# Designing a minibinder against an ArsR family regulator

Our target was a bacterial ArsR family transcriptional regulator.

Target sequence: MPQTLDDVARTDVPVEPEPTTQPAGAAEAAAREAAACLFHGFGDRSRLAIVQHLVIGEHRVVDLTAHLGLAQSTVSKHLACLLDCGIVTVRAQGRASVFALAHPAATLELLSAAERLLGLTGDAVVLCPRYGSTTMDEGVAS

Starting minibinder: RSRMARYLERSGNRALAYLFRLFASQYRAARAAAGLADEEDEEEEEEEIEEAFIEMLKNSQILKGMSGFSEEAFRDYVRQ

Modelled complex:
Amino acid sequence: MPQTLDDVARTDVPVEPEPTTQPAGAAEAAAREAAACLFHGFGDRSRLAIVQHLVIGEHRVVDLTAHLGLAQSTVSKHLACLLDCGIVTVRAQGRASVFALAHPAATLELLSAAERLLGLTGDAVVLCPRYGSTTMDEGVAS
Amino acid sequence: RSRMARYLERSGNRALAYLFRLFASQYRAARAAAGLADEEDEEEEEEEIEEAFIEMLKNSQILKGMSGFSEEAFRDYVRQ
């Protein structure tokens, strides 16, 4: 009588997490590697800046080098990484290669969530420079 | 601080609020690089940025589809 039918009927209570099991774990491990690849694509300050420009619209490589102040070979290497991760696409326009976000709406949502998370961790850097409105320097100016 | 960003956040468009802040930052950087940064007061610049942002949204099929942004509702918000 170790198992109660009432408990089974109410929920499939997580009977046990099997940490060493392999069959379902292969799919989960593959998903983690894909996610790690995706986050690696965003996990560089230059690549993040490139993505932030591409959210506004497509750019040629020369436009990105001008915005970033980086060597063209460096920008091209970052774009190759973003392309390999599926974050950007490329097309020809005349003699230029033009890069765009592959999934602009989803990427924008991700960046917005990341900004929200940074705000919660106390590292908000985009529009609120630190926590200047936290009143911790209340007596300084008066 | 920015009335467009505040409007977008209040209307549940957090992603567009982020996009607007990014757009505004890049717009100002481009003007500074062109030597135009101190030609207008802040209110005129804000209005230019807002109009340019609205125009960008109108021209983007993908961003139109995600946002539910209403130009008319924003202009009503500003009038208050």

Every structure and binding effect here was inferred by computation rather than observed.

## 1. Leu22Phe/Phe23Asn/Gln26Thr

We began in binder helix 2. Leu22 lay against the target's Gln52, Val55 and Ile56, Phe23 touched that same isoleucine, and Gln26 hydrogen-bonded to target His53 and the Gln52 backbone.

This variant was a far weaker predicted hit than the current lead, our starting design. It found no reliable binding position. Packing and hydrogen bonding may both have suffered, but no single mutation could be blamed.

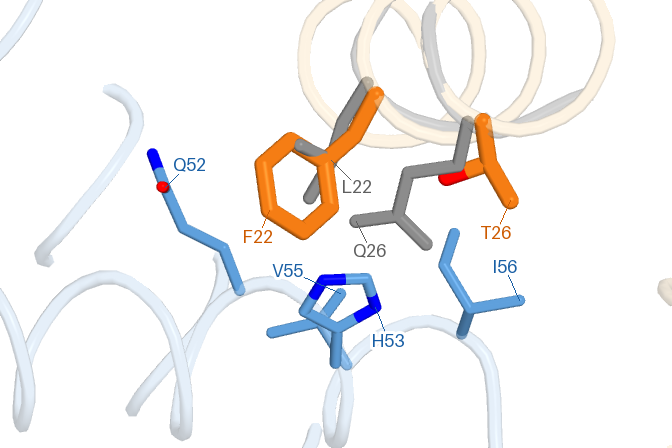
Leu22Phe/Gln26Thr on the earlier pose near target Gln52, His53, Val55 and Ile56, with old side chains gray, new ones orange and target residues blue. Throughout, dashed lines are the polar contacts of just the one model drawn; the description keeps to bonds found in a majority of the models.

## 2. Leu22Thr/Met66Leu

Binder Leu22, beside target Gln52, Val55 and Ile56, changed again, now with helix 4's Met66, which covered target Ala105 and Leu108.

This binder was expected to bind far less avidly than the current lead. Its placement was uncertain, perhaps because shorter side chains left both greasy patches poorly covered.

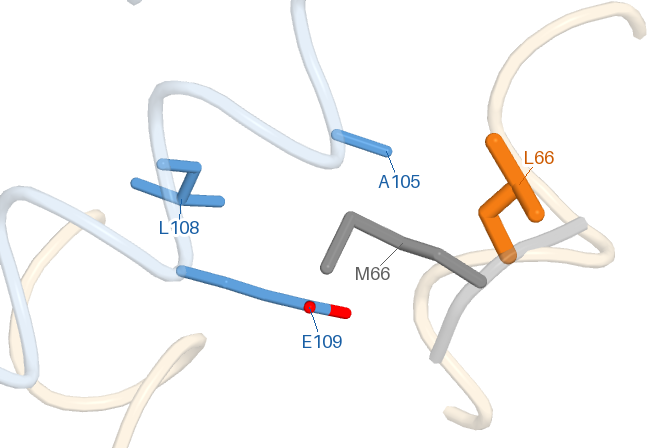
Met66Leu on the earlier pose, near target Ala105, Leu108 and Glu109.

## 3. Arg28Leu/Gly65Glu

Neither Arg28 in binder helix 2 nor Gly65 in helix 4 had a consistent partner on the target.

In silico, the pair raised affinity, and this variant became the current lead. The binder shifted, with its Glu65 grazing target Ala105 and its Leu28 still unengaged. Those contacts hardly explained the gain, though replacing a flexible glycine might have steadied helix 4.

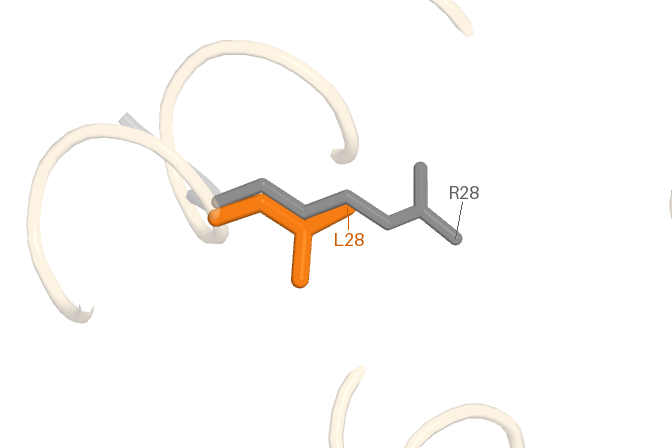
Arg28Leu, with no target residue near enough to draw.

## 4. Arg21Asn/Leu22Tyr/Glu65Ser

In binder helix 2, Arg21 formed a salt bridge with target Glu115, and Leu22 now rested on target Gln52 and Val55. Binder Glu65 brushed target Ala105.

The thing to know about these mutations was that they greatly weakened the predicted interaction. No convincing complex emerged. Asparagine lacked the charge for a salt bridge, and tyrosine may have been too bulky for the leucine's place.

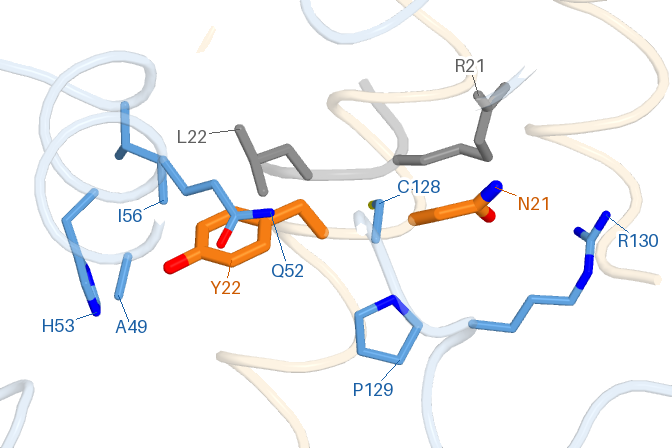
Arg21Asn/Leu22Tyr, with target residues including Gln52, His53 and Ile56.

## 5. Tyr18Phe/Gln26Met/Glu65Leu

Tyr18, in binder helix 2, hydrogen-bonded to target Gln52 and nestled among Leu108, Leu111, Ser112 and Glu115. Binder Gln26 bonded to target Gln52 and His53, while binder Glu65 skimmed target Ala105.

As for this trio, the binder ended up with much worse predicted binding than the current lead. Its Phe18 kept the ring's packing and added target Leu127, Met26 lay against target His53 and Ile56, and Leu65 lost touch. Binder Leu19 also reached target Val55. But the hydrogen bonds from positions 18 and 26 were gone, and extra greasy contact apparently could not replace them.

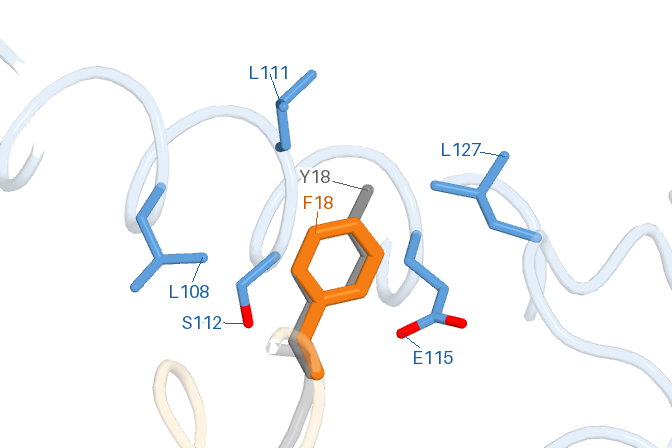
Tyr18Phe on the new pose, among target Leu108, Leu111, Ser112, Glu115 and Leu127.

## 6. Arg14Leu/Ala15Pro/Ala73Gly

Early in binder helix 2, Arg14 sat against the target's like-charged Arg116, and Ala15 against target Leu108 and Glu109. Ala73, in binder helix 5, had no regular contact.

The variant was predicted to be a comparable hit to the current lead, and was not kept. Its Leu14 grazed target Ser112 and Arg116, Pro15 kept alanine's contacts, and Gly73 stayed clear. Binder Leu19 reached target Val55, and binder Glu65 hydrogen-bonded to the target's Ala105 backbone. Proline was perhaps tolerated because it sat near the helix's start.

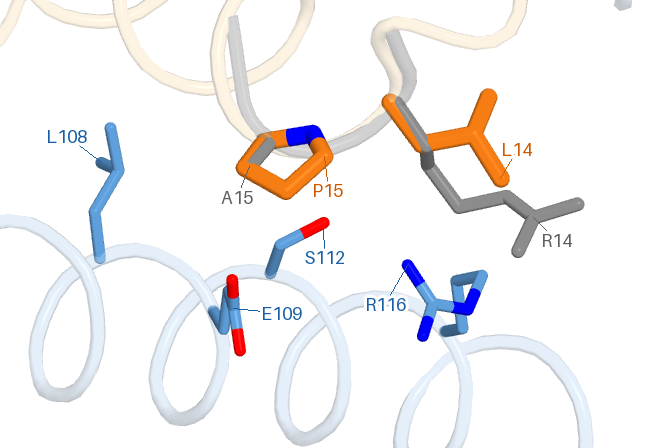
Arg14Leu/Ala15Pro on the new pose, near target Leu108, Glu109, Ser112 and Arg116.

## 7. Arg1Gln/Glu45Leu

Arg1, at the binder's tip, and Glu45, in its helix 3, made no lasting target contact.

This binder was expected to bind about as avidly as the current lead, which stayed. Neither new residue engaged the target, probably explaining the indifference.

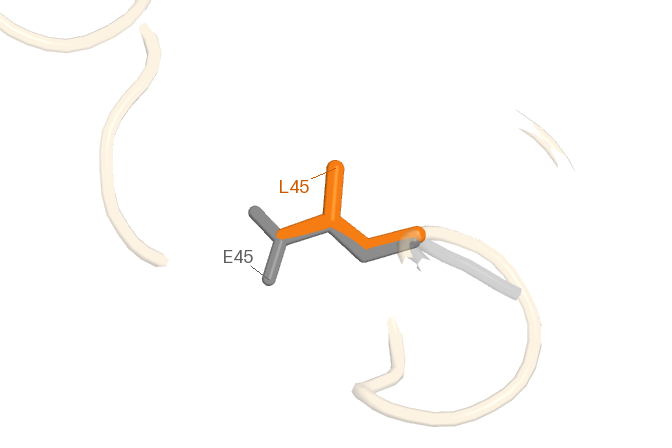
Glu45Leu on the new pose, with no target residue close enough to draw.

## 8. Arg14Lys/Gln26Phe

Binder Arg14 leaned on target Arg116, and binder Gln26 supplied the hydrogen bonds to target Gln52 and His53.

In silico, affinity fell far below that of the current lead, and the binder had no dependable position. Lysine preserved the charge, so the likelier cause was phenylalanine, whose ring could not make glutamine's bonds.

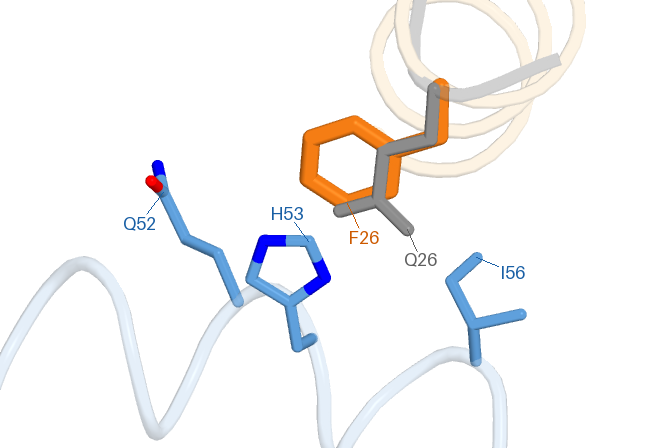
Gln26Phe on the earlier pose, near target Gln52, His53 and Ile56.

## 9. Arg21His/Gln26Ser/Glu65Trp

These mutations replaced the binder's salt bridge partner for target Glu115, its hydrogen-bonding partner for Gln52 and His53, and its light touch on Ala105.

The thing to know here was that the modelled interaction weakened sharply. The contacts could not be assigned. Histidine and serine may have been too short to maintain the polar links, though the bulky tryptophan could also have contributed.

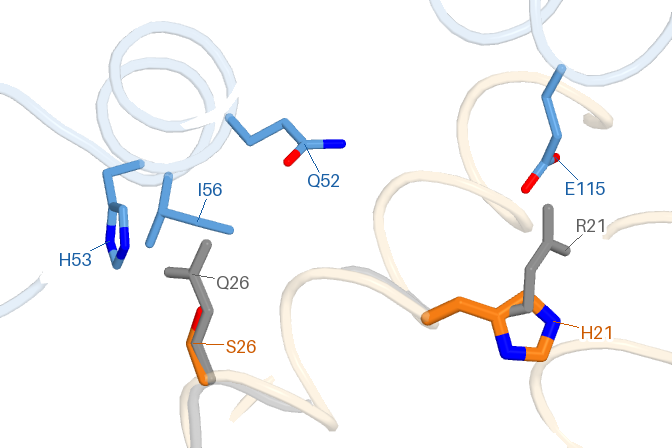
Arg21His/Gln26Ser on the earlier pose, near target Gln52, His53, Ile56 and Glu115.

## 10. Arg21Gly/Leu22Arg

Next came two binder neighbours: Arg21, paired with target Glu115, and Leu22, seated on target Gln52 and Val55.

As for this pair, predicted binding ended up far worse than the current lead's, with no clear docking arrangement. Glycine may have loosened the helix, while arginine brought charge to a spot that seemed to prefer hydrocarbon.

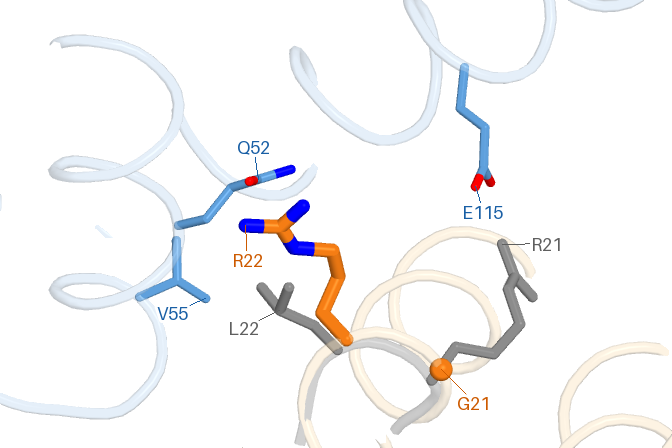
Arg21Gly/Leu22Arg on the earlier pose, near target Gln52, Val55 and Glu115.

## 11. Ala15Asn/Leu22Gln

Binder Ala15 fitted against target Leu108 and Glu109, and binder Leu22 against target Gln52 and Val55. Both became polar amides.

The result was a far weaker predicted hit than the current lead, and could not be placed reliably. Burying those amides probably cost hydrogen bonds to water without adequate replacements.

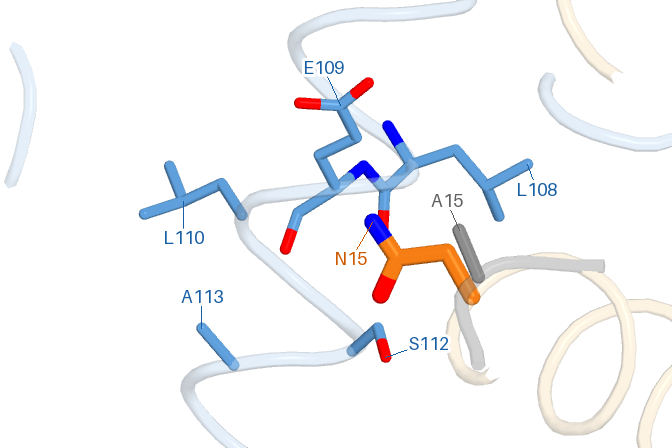
Ala15Asn on the earlier pose, with target residues including Leu108, Glu109 and Ser112.

## 12. Arg21Gln/Phe23Leu

Binder Arg21 held the salt bridge to target Glu115, and binder Phe23 touched target Ile56.

The variant was expected to bind about as avidly as the current lead, and was not carried forward. Its Leu23 still met target Ile56, while Gln21 turned to target Leu127 and Gly132. Binder Glu42 gained a backbone hydrogen bond to target Tyr131, and binder Met66 reached target Glu109. So the salt bridge looked replaceable, at least when other contacts formed.

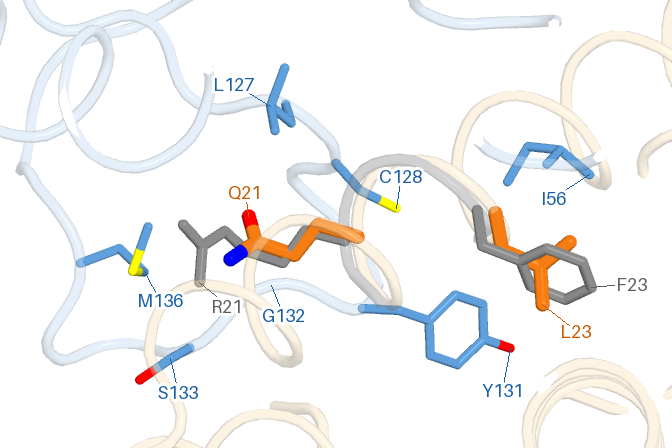
Arg21Gln/Phe23Leu on the new pose, with target residues including Ile56, Leu127 and Gly132.

## 13. Arg1Gln/Ser67Gly

Both Arg1 and Ser67 lay in binder loops, without persistent target contacts.

In silico, these mutations raised affinity, and the variant became the current lead. Neither new residue engaged the target, but binder Leu28, Ile62 and Glu65 settled against target Arg130, Leu108 and Ala105, respectively, while binder Met66 left target Leu108. Glycine may have let helix 4 adjust, though it was never tested alone.

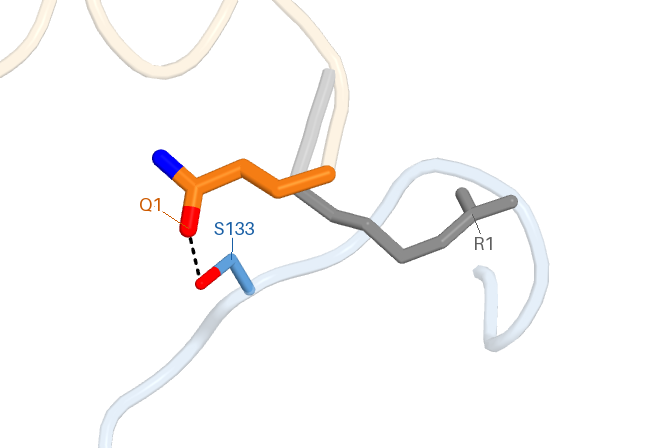
Arg1Gln on the new pose, with target Ser133.

## 14. Glu45Asp/Glu46Ile/Met56Ser

In binder helix 3, Glu45 now hydrogen-bonded to target Tyr131, Glu46 lay against that tyrosine, and Met56 just reached target Ile56.

The thing to know about this set was that it greatly weakened the computed interaction, leaving no trustworthy pose. All three replacements were poorer helix formers, so the damage may have involved the fold as well as the contacts.

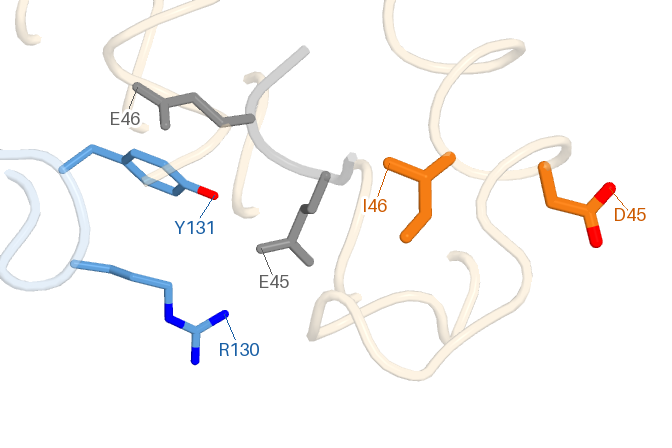
Glu45Asp/Glu46Ile on the earlier pose, near target Arg130 and Tyr131.

## 15. Leu16Thr/Leu22Lys/Leu28Ile

Along binder helix 2, Leu16 brushed target Leu108, Leu22 covered target Gln52 and Val55, and Leu28 met target Arg130 and Tyr131.

As for these mutations, predicted binding ended up far worse than the current lead's, with the binder's position unresolved. A charge at position 22 was again a suspect, although the two beta-branched residues might also have strained the helix.

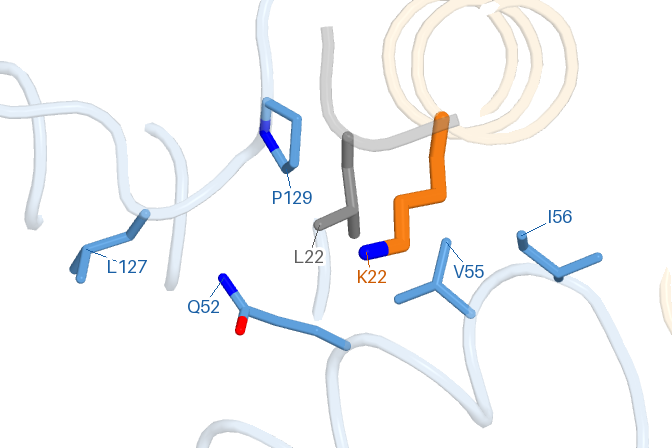
Leu22Lys, with target residues including Gln52, Val55 and Ile56.

## 16. Ser11Thr/Glu45Leu/Leu63Met

Ser11 in binder helix 1 and Leu63 in helix 4 had no stable target partners, whereas binder Glu45 hydrogen-bonded to target Tyr131.

This variant was a stronger predicted hit than the current lead, and replaced it. None of the new side chains held a target contact, so that hydrogen bond disappeared. Binder Gln61 gained packing against target Pro104, and binder Arg14 stopped pressing on target Arg116. A subtle repositioning was plausible, but the contacts did not reveal which mutation helped.

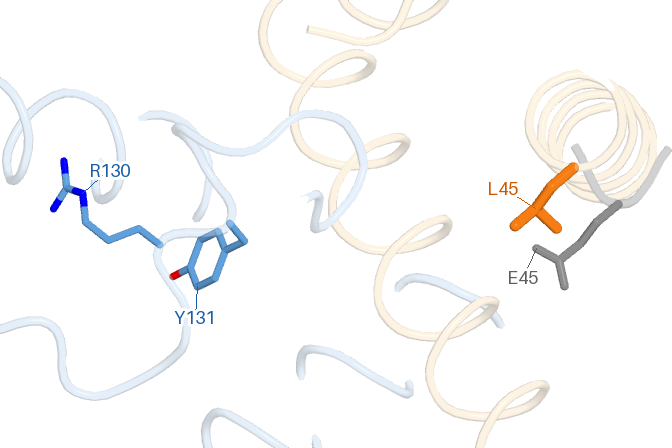
Glu45Leu, with target Arg130 and Tyr131.

## The final design and what the target wanted

The best design carried Arg1Gln/Ser11Thr/Arg28Leu/Glu45Leu/Leu63Met/Gly65Glu/Ser67Gly. It had a confidently modelled interface and was predicted to bind far better than the start.

Final sequence: QSRMARYLERTGNRALAYLFRLFASQYLAARAAAGLADEEDEEELEEEIEEAFIEMLKNSQIMKEMGGFSEEAFRDYVRQ

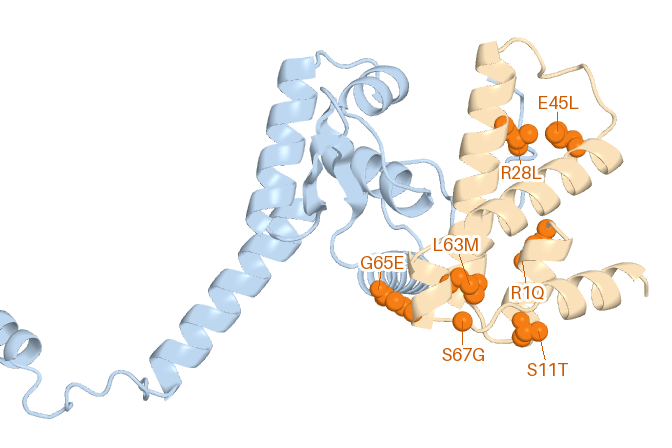
The whole final complex, with the target pale blue, the binder pale orange and side chains changed from the start as orange spheres.

So what did the predictions favor? Binder helix 2 carried the interface, with compact Ala15, aromatic Tyr18 and hydrophobic Leu19 around target Leu108. Binder Leu22 covered target Gln52 and Val55, and binder Gln26 hydrogen-bonded to target Gln52 and His53. Binder position 23 accepted phenylalanine or leucine against target Ile56, and position 21 accepted glutamine as well as the arginine that paired with target Glu115. From helix 4, binder Gln61, Ile62, Glu65 and Met66 added packing around target Pro104 and Ala105.

The predicted gains came from mutations outside the central contacts. Every variant that replaced binder Leu22 or Gln26 fared far worse, although always alongside other mutations. The predictions therefore favored keeping that leucine and that glutamine, avoiding aromatic, polar or charged residues at 22, and avoiding shorter or nonpolar ones at 26.